Minibinder variants against PurQ

The target was phosphoribosylformylglycinamidine synthase subunit PurQ from Chelativorans sp.

Target sequence: MKSAVIQLPGLNRDRDMIAALTKISGQAPVTVWQTETELPEVDLIVIPGGFSYGDYLRCGAIAARMPVMKAVAEKAAKGVLVIGVCNGFQILLEAGLLPGALMRNASLKFVCREVKLQVANANTAFTRAYAPGQIIRCPVAHHDGNFFAAPETLARIEGEGQVAFRYAEGTNPNGSINDIAGIVNGAGNVLGLMPHPENLVEAAHGGTDGRALFESVLGRAA

Starting binder sequence: RKISEEEFQEVALIKFEEASSSDSLEEKVKIIKDMVEYLKDNYELTDDQLEHLKEIVDYAEEYGFN

Here is the predicted structure of the unmutated complex.
């Protein structure tokens, strides 16, 4: 599987993502810089997470407008798989590649802990290696992870099976509506999620619950 | 003296960015632990702030913000 990792302002949590993609696919991703207007031919595009000083909402809006994001959108329109994790999820929302928005956590606090997720739809390109309704562990670290959608948009997301993951067992860390932790677009080829599956892909991490996400993608690309 | 919740969160977010940008788990954990000592040395922290700092250190040690 050929993959690209996108470098945008504030995306400084790319190391574990690169390691996970390399280990699971057997091929290191190509790094693509924010000013590039074209992407190489790849099966998967990943927008990693990151921490930026004091400017998360503005940084996401600026990042969504970088030249590389136009190329990402063009590839997504042609059916290329796209994942945005944490800040990468915000960027996908700001770019209009996913419905909804992220807001400041309801507690107004930064959270960094392990949560439980339910695989709410195991029939997506990103979840087919999970069992339906499977509960998994996954770490989160964010200040602006509170997912919101207007009522009509939320009804569509729910009614069309676009919720891939929900926070489970009372572990919703941020106030996201309906416990939504991750969604896919209408075409099913763009995933955005707040938790970090790349932090749980090998036994040295203390668990492998995130691995099946990458295996799902690998099966599609093969 | 006391630190406002807003200032507390801002210090934490600055240090998360610094830790995320560093090259090794040891450096990341050191940055976070140095932040904790700075806050304890310079401010009267609430129980909630102390508990939050413990959560941050535990996360950094386990996952490293990579």
């Amino acid at each position: 599987m050929k993959s690209a990792v996108i470098q945008l302002p504030g995306l400084n949590r790319d190391r574990d993502m690169i390691a996970a993609l390399t280990k699971i696919s057997g091929q290191a991703p190509v790094t693509v810089w924010q000013t590039e207007t074209e992407l190489p031919e790849v099966d998967l595009i990943v927008i990693p997470g990151g921490f930026s000083y004091g400017d998360y909402l503005r940084c996401g809006a600026i990042a969504a407008r970088m030249p590389v994001m136009k190329a990402v959108a063009e590839k997504a329109a042609k059916g290329v798989l796209v994942i945005g994790v944490c800040n990468g999820f915000q960027i996908l929302l700001e770019a209009g590649l996913l419905p909804g928005a992220l807001m400041r956590n309801a507690s107004l606090k930064f959270v960094c802990r392990e949560v439980k997720l339910q695989v709410a739809n195991a029939n997506t390109a990103f979840t087919r290696a999970y069992a339906p309704g499977q509960i998994i562990r996954c770490p989160v670290a964010h200040h602006d992870g509170n997912f919101f959608a207007a009522p009509e948009t939320l009804a569509r997301i729910e009614g069309e099976g676009q919720v891939a993951f929900r926070y489970a067992e009372g572990t919703n860390p941020n106030g996201s509506i309906n416990d939504i932790a991750g969604i896919v677009n209408g075409a099913g080829n763009v995933l955005g999620l707040m938790p970090h599956p790349e932090n749980l892909v090998e036994a040295a991490h203390g668990g492998t619950d995130g691995r099946a996400l990458f295996e799902s993608v690998l099966g599609r690309a093969a | 003296r006391k630190i406002s919740e807003e200032e507390f969160q801002e210090v934490a977010l600055i240090k998360f960015e610094e830790a995320s940008s560093s090259d090794s788990l040891e450096e990341k954990v050191k940055i976070i632990k140095d932040m904790v000592e700075y806050l304890k040395d310079n401010y009267e922290l609430t129980d909630d702030q102390l508990e939050h700092l413990k959560e941050i250190v535990d996360y950094a040690e386990e996952y490293g913000f990579n």

All structures and outcomes here came from calculation rather than experiment, so every statement about binding is a prediction.

The first mutant combined E to Q at position 55 with Y to W at position 59, both in binder helix 3, and was disfavored by the calculation. In the starting design, which served as the parent, E55 formed a salt bridge with target R113, and Y59 lay against target C112, R113, P139, V140 and A141. The mutant could not be placed reliably on the target, leaving it open whether the lost charge or the larger ring mattered.

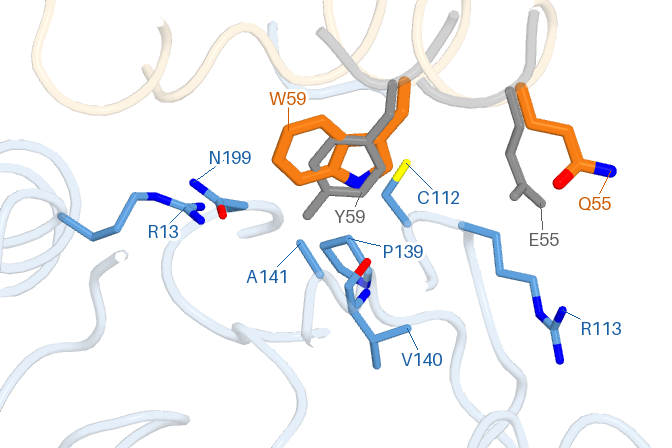
Y to W at position 59 and E to Q at position 55, with old side chains gray, new ones orange, and target residues including R113 and P139 blue. In every panel, a dashed line is a polar contact in that particular model; the discussion ignores those that don't recur across predictions.

Changing H to Q at position 52, in helix 3, left the prediction about level, and the edit was not kept. Histidine and glutamine both hydrogen-bonded to the backbone of target F110, which suggests that a polar group of similar reach could stand in for the ring.

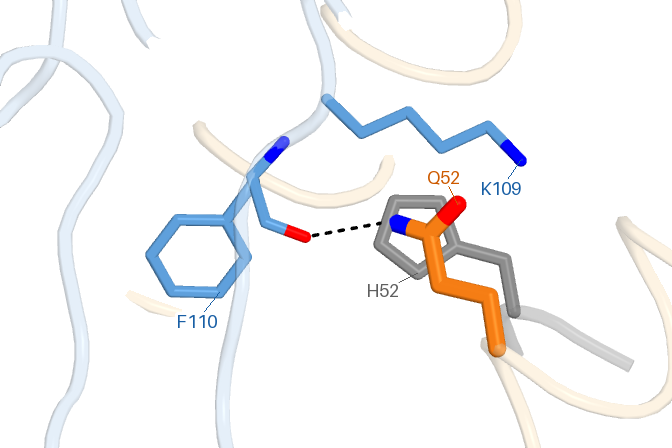
H to Q at position 52, beside target K109 and F110.

The next mutant carried S to L at position 22 and E to Y at position 55, and the calculation disfavored it. In the parent, the backbone of loop residue S22 hydrogen-bonded to target R15, while E55 paired with target R113. Both replacements were bulkier and less polar, but no dependable model of the complex emerged, and neither could be blamed alone.

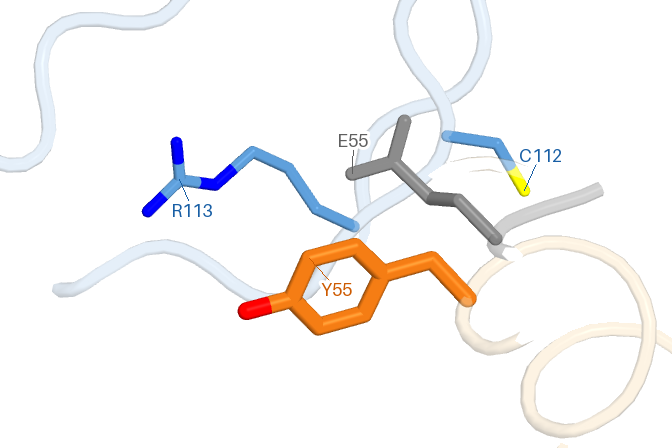
E to Y at position 55, with target C112 and R113.

E to G at position 17, in helix 1, was slightly disfavored. The parent's glutamate rested against target F51, S52 and Y53 and hydrogen-bonded to the Y53 backbone. Glycine has no side chain to do this and tends to loosen helices. Either effect could have contributed, although the mutant's placement was too uncertain to tell.

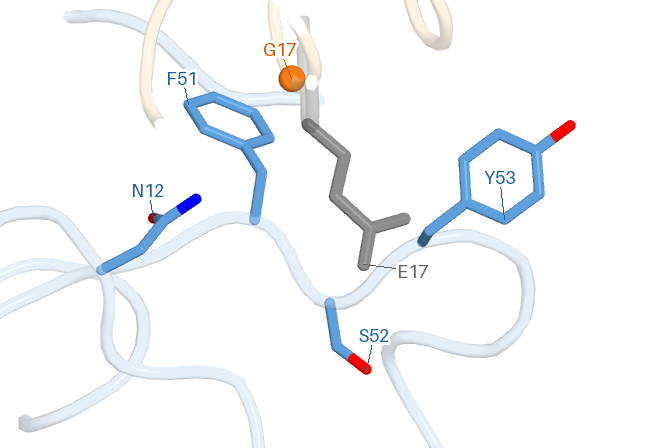
E to G at position 17, near target F51, S52 and Y53.

Pairing S to E at position 21 with Y to F at position 59 made little difference to the calculation, and the parent stayed. Binder E21, at the end of helix 1, hydrogen-bonded to target N12 as the serine had. Binder F59 covered the same target patch as the tyrosine, suggesting that the ring mattered more there than the hydroxyl.

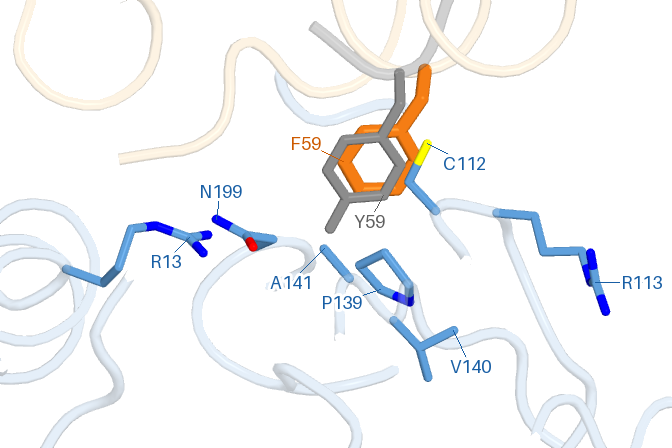
Y to F at position 59, with target C112, R113 and P139 to A141.

On its own, E to Q at position 55 was neither favored nor disfavored, and was set aside. The salt bridge to target R113 gave way to a glancing contact with target C112, so that charge pair appeared dispensable. By inference, the first mutant's trouble lay with tryptophan at position 59, alone or in combination, perhaps because it was too large for a site that accepted tyrosine and phenylalanine.

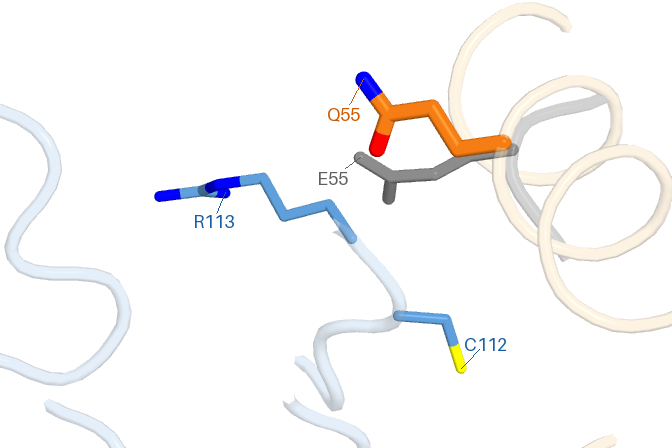
E to Q at position 55, beside target C112 and R113.

E to R at position 62, in helix 3, was favored by the calculation, and this mutant became the parent. The glutamate had sat near another negative charge, target E114, and arginine turned that likely repulsion into a salt bridge. It also came close to the positive target R137, a cost that the new pairing apparently outweighed. Elsewhere, binder E10 settled against target Y53.

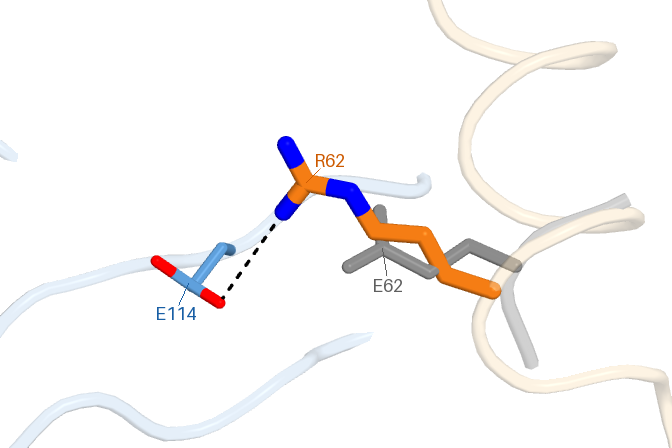
E to R at position 62, with target E114.

A mutant with F to W at position 16 and R to Y at position 62 was disfavored. In helix 1, W16 kept the phenylalanine's contacts with target F51 and F110 and also reached target C112 and A141. Binder Y62 lay against target H205 and G206, hydrogen-bonding to the G206 backbone, but the salt bridge to target E114 was gone. That loss may have outweighed the added packing, though this mutant did not separate the edits.

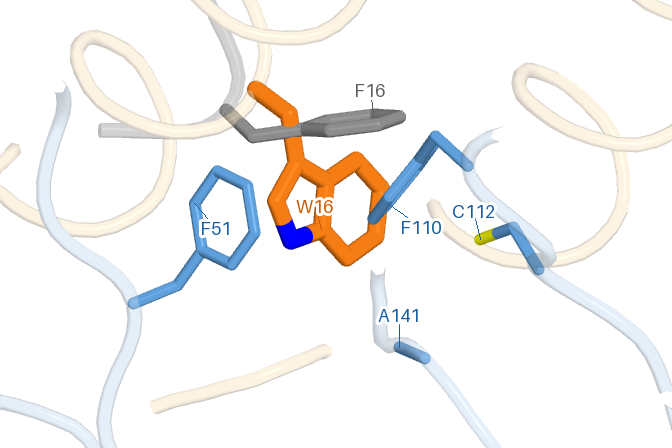
F to W at position 16, among target F51, F110, C112 and A141.

With N to D at position 66, the binder's C-terminal residue, the calculation disfavored the mutant. The asparagine had rested on target D16, with backbone hydrogen bonds to target R15 and D16. Aspartate kept a backbone bond to D16 and gained a salt bridge with target R13, but put a negative charge beside the acidic D16. Repulsion was a plausible cause, along with the lost packing of binder Y63 on target N199 and binder F65 on target F51.

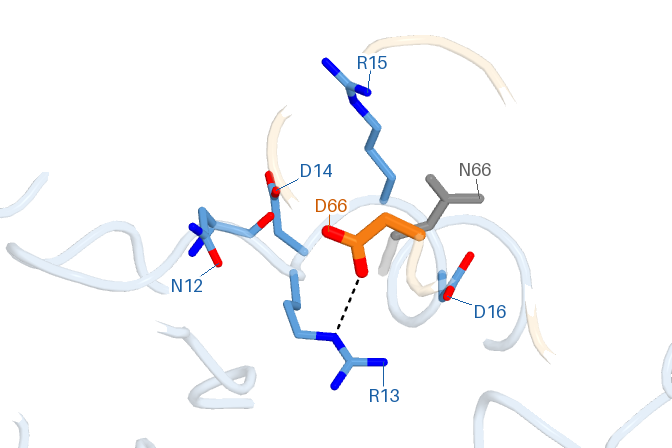
N to D at position 66, alongside target N12 to D16.

F to V at position 16 was favored and was carried forward. Valine still packed against target F51 and F110 despite its smaller size. Binder S20 gained hydrogen bonds to target N12 and binder I56 reached target F110, while binder N66 lost its backbone bond to target R15. A compact hydrophobic side chain may have let the neighboring residues sit closer to the target.

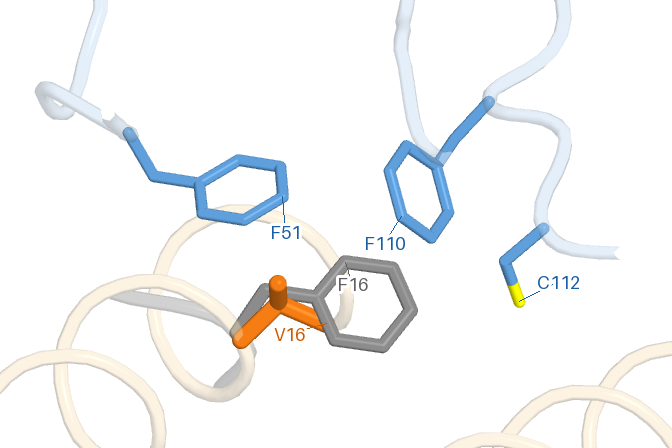
F to V at position 16, with target F51, F110 and C112.

Together, S to Y at position 21 and E to L at position 55 were disfavored. In this parent, S21 hydrogen-bonded to target N12 and, through its backbone, to target R15, whereas tyrosine only leaned on N12. Hydrogen bonds from binder E17 and S20 to the target backbone also disappeared. Position 55 only grazed target C112 and R113 before and after, so the lost polar contacts along helix 1 seemed the likelier explanation, though neither edit was tested alone.

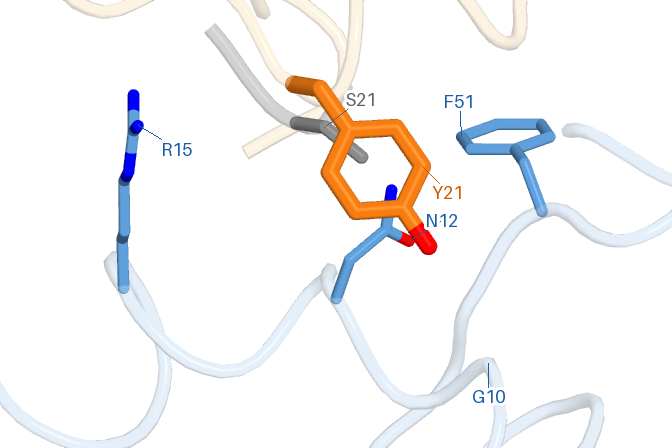
S to Y at position 21, near target N12, R15 and F51.

A to I at position 12 came with S to V at position 22, and the calculation favored the pair, making this mutant the parent. Alanine in helix 1 had made no consistent contact, while isoleucine reached the aromatic target F110. In the binder loop, valine merely brushed target R15, to which the serine's backbone had hydrogen-bonded. The added hydrophobic packing offered a possible reason for the gain, but the credit belonged to the edits jointly.

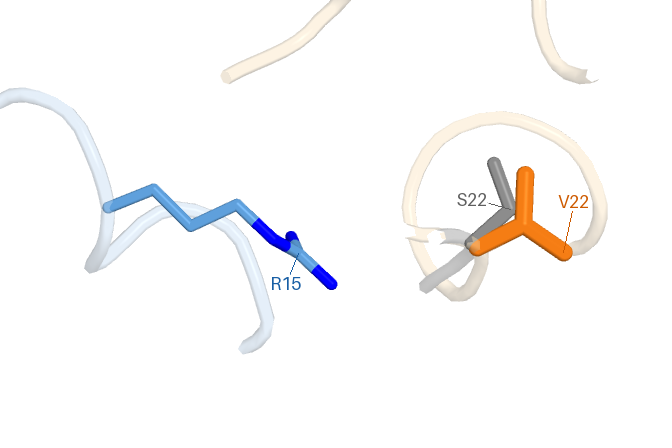
S to V at position 22, beside target R15.

R to W at position 62 was disfavored by the calculation. Tryptophan gave up the salt bridge with target E114 and made only faint contact with target H205 and G206. This single edit, in line with the earlier glutamate and tyrosine variants, suggested that the position rewarded a positive charge more than bulk.

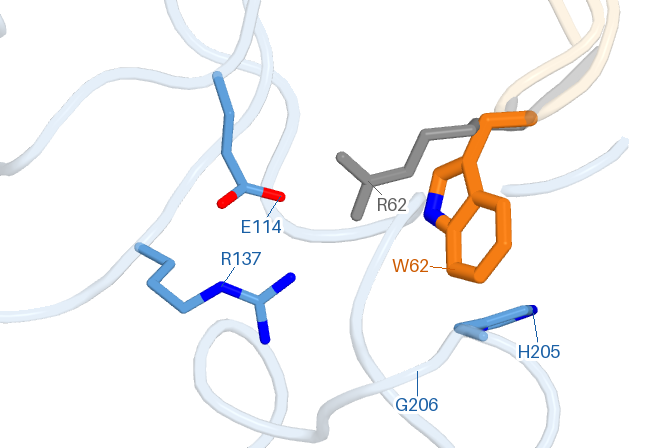
R to W at position 62, with target E114, R137, H205 and G206.

Combining L to N at position 13 with T to E at position 46 gave a disfavored mutant. The helix 1 leucine had packed against target F110 and H143, which the polar asparagine scarcely reached. Loop position 46 had no lasting target contact with either side chain, although nearby binder D48 gained a salt bridge with target K109. Lost hydrophobic packing was the more likely cause, but an effect of the loop edit could not be excluded.

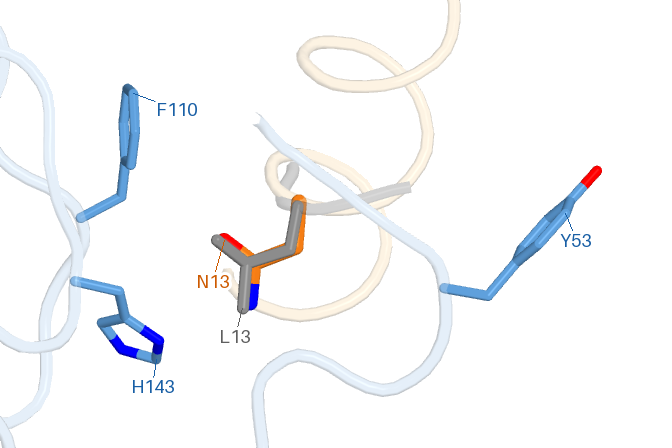
L to N at position 13, near target Y53, F110 and H143.

The best design overall carried A to I at position 12, F to V at position 16, S to V at position 22 and E to R at position 62. The calculation favored it over the start by a large margin, and its interface was predicted with moderate confidence.

Final binder sequence: RKISEEEFQEVILIKVEEASSVDSLEEKVKIIKDMVEYLKDNYELTDDQLEHLKEIVDYAERYGFN

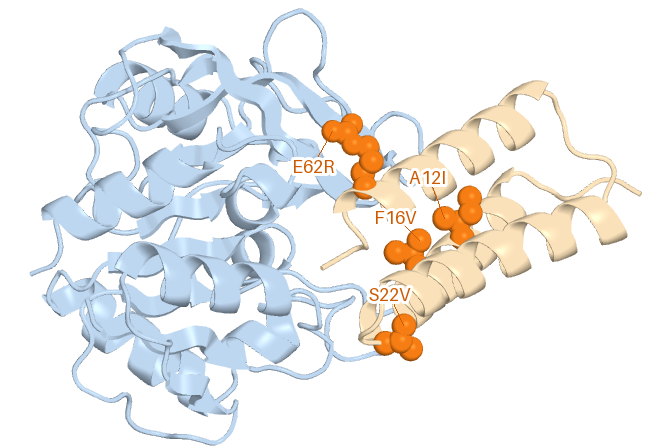
The whole final complex, with the target pale blue, the binder pale orange and side chains that differ from the start as orange spheres.

Taken together, the predictions favored a binder whose helix 1 met target F51 and F110 with aliphatic side chains: leucine at 13, valine rather than phenylalanine at 16, and isoleucine at 12, which was tested only alongside valine at 22. Further along that helix, the favored design had glutamate at 17 against target Y53 and serines at 20 and 21 hydrogen-bonding to target N12. In helix 3, the predictions favored arginine at 62 opposite target E114 and tyrosine or phenylalanine at 59 on the patch around target P139, while accepting histidine or glutamine at 52 and glutamate or glutamine at 55.

The choices predicted to be worth avoiding were an acidic or aromatic residue at binder position 62, aspartate at 66 and, more mildly, glycine at 17. On the less certain evidence of paired edits, the same went for tryptophan at 59, tyrosine at 21 and asparagine at 13.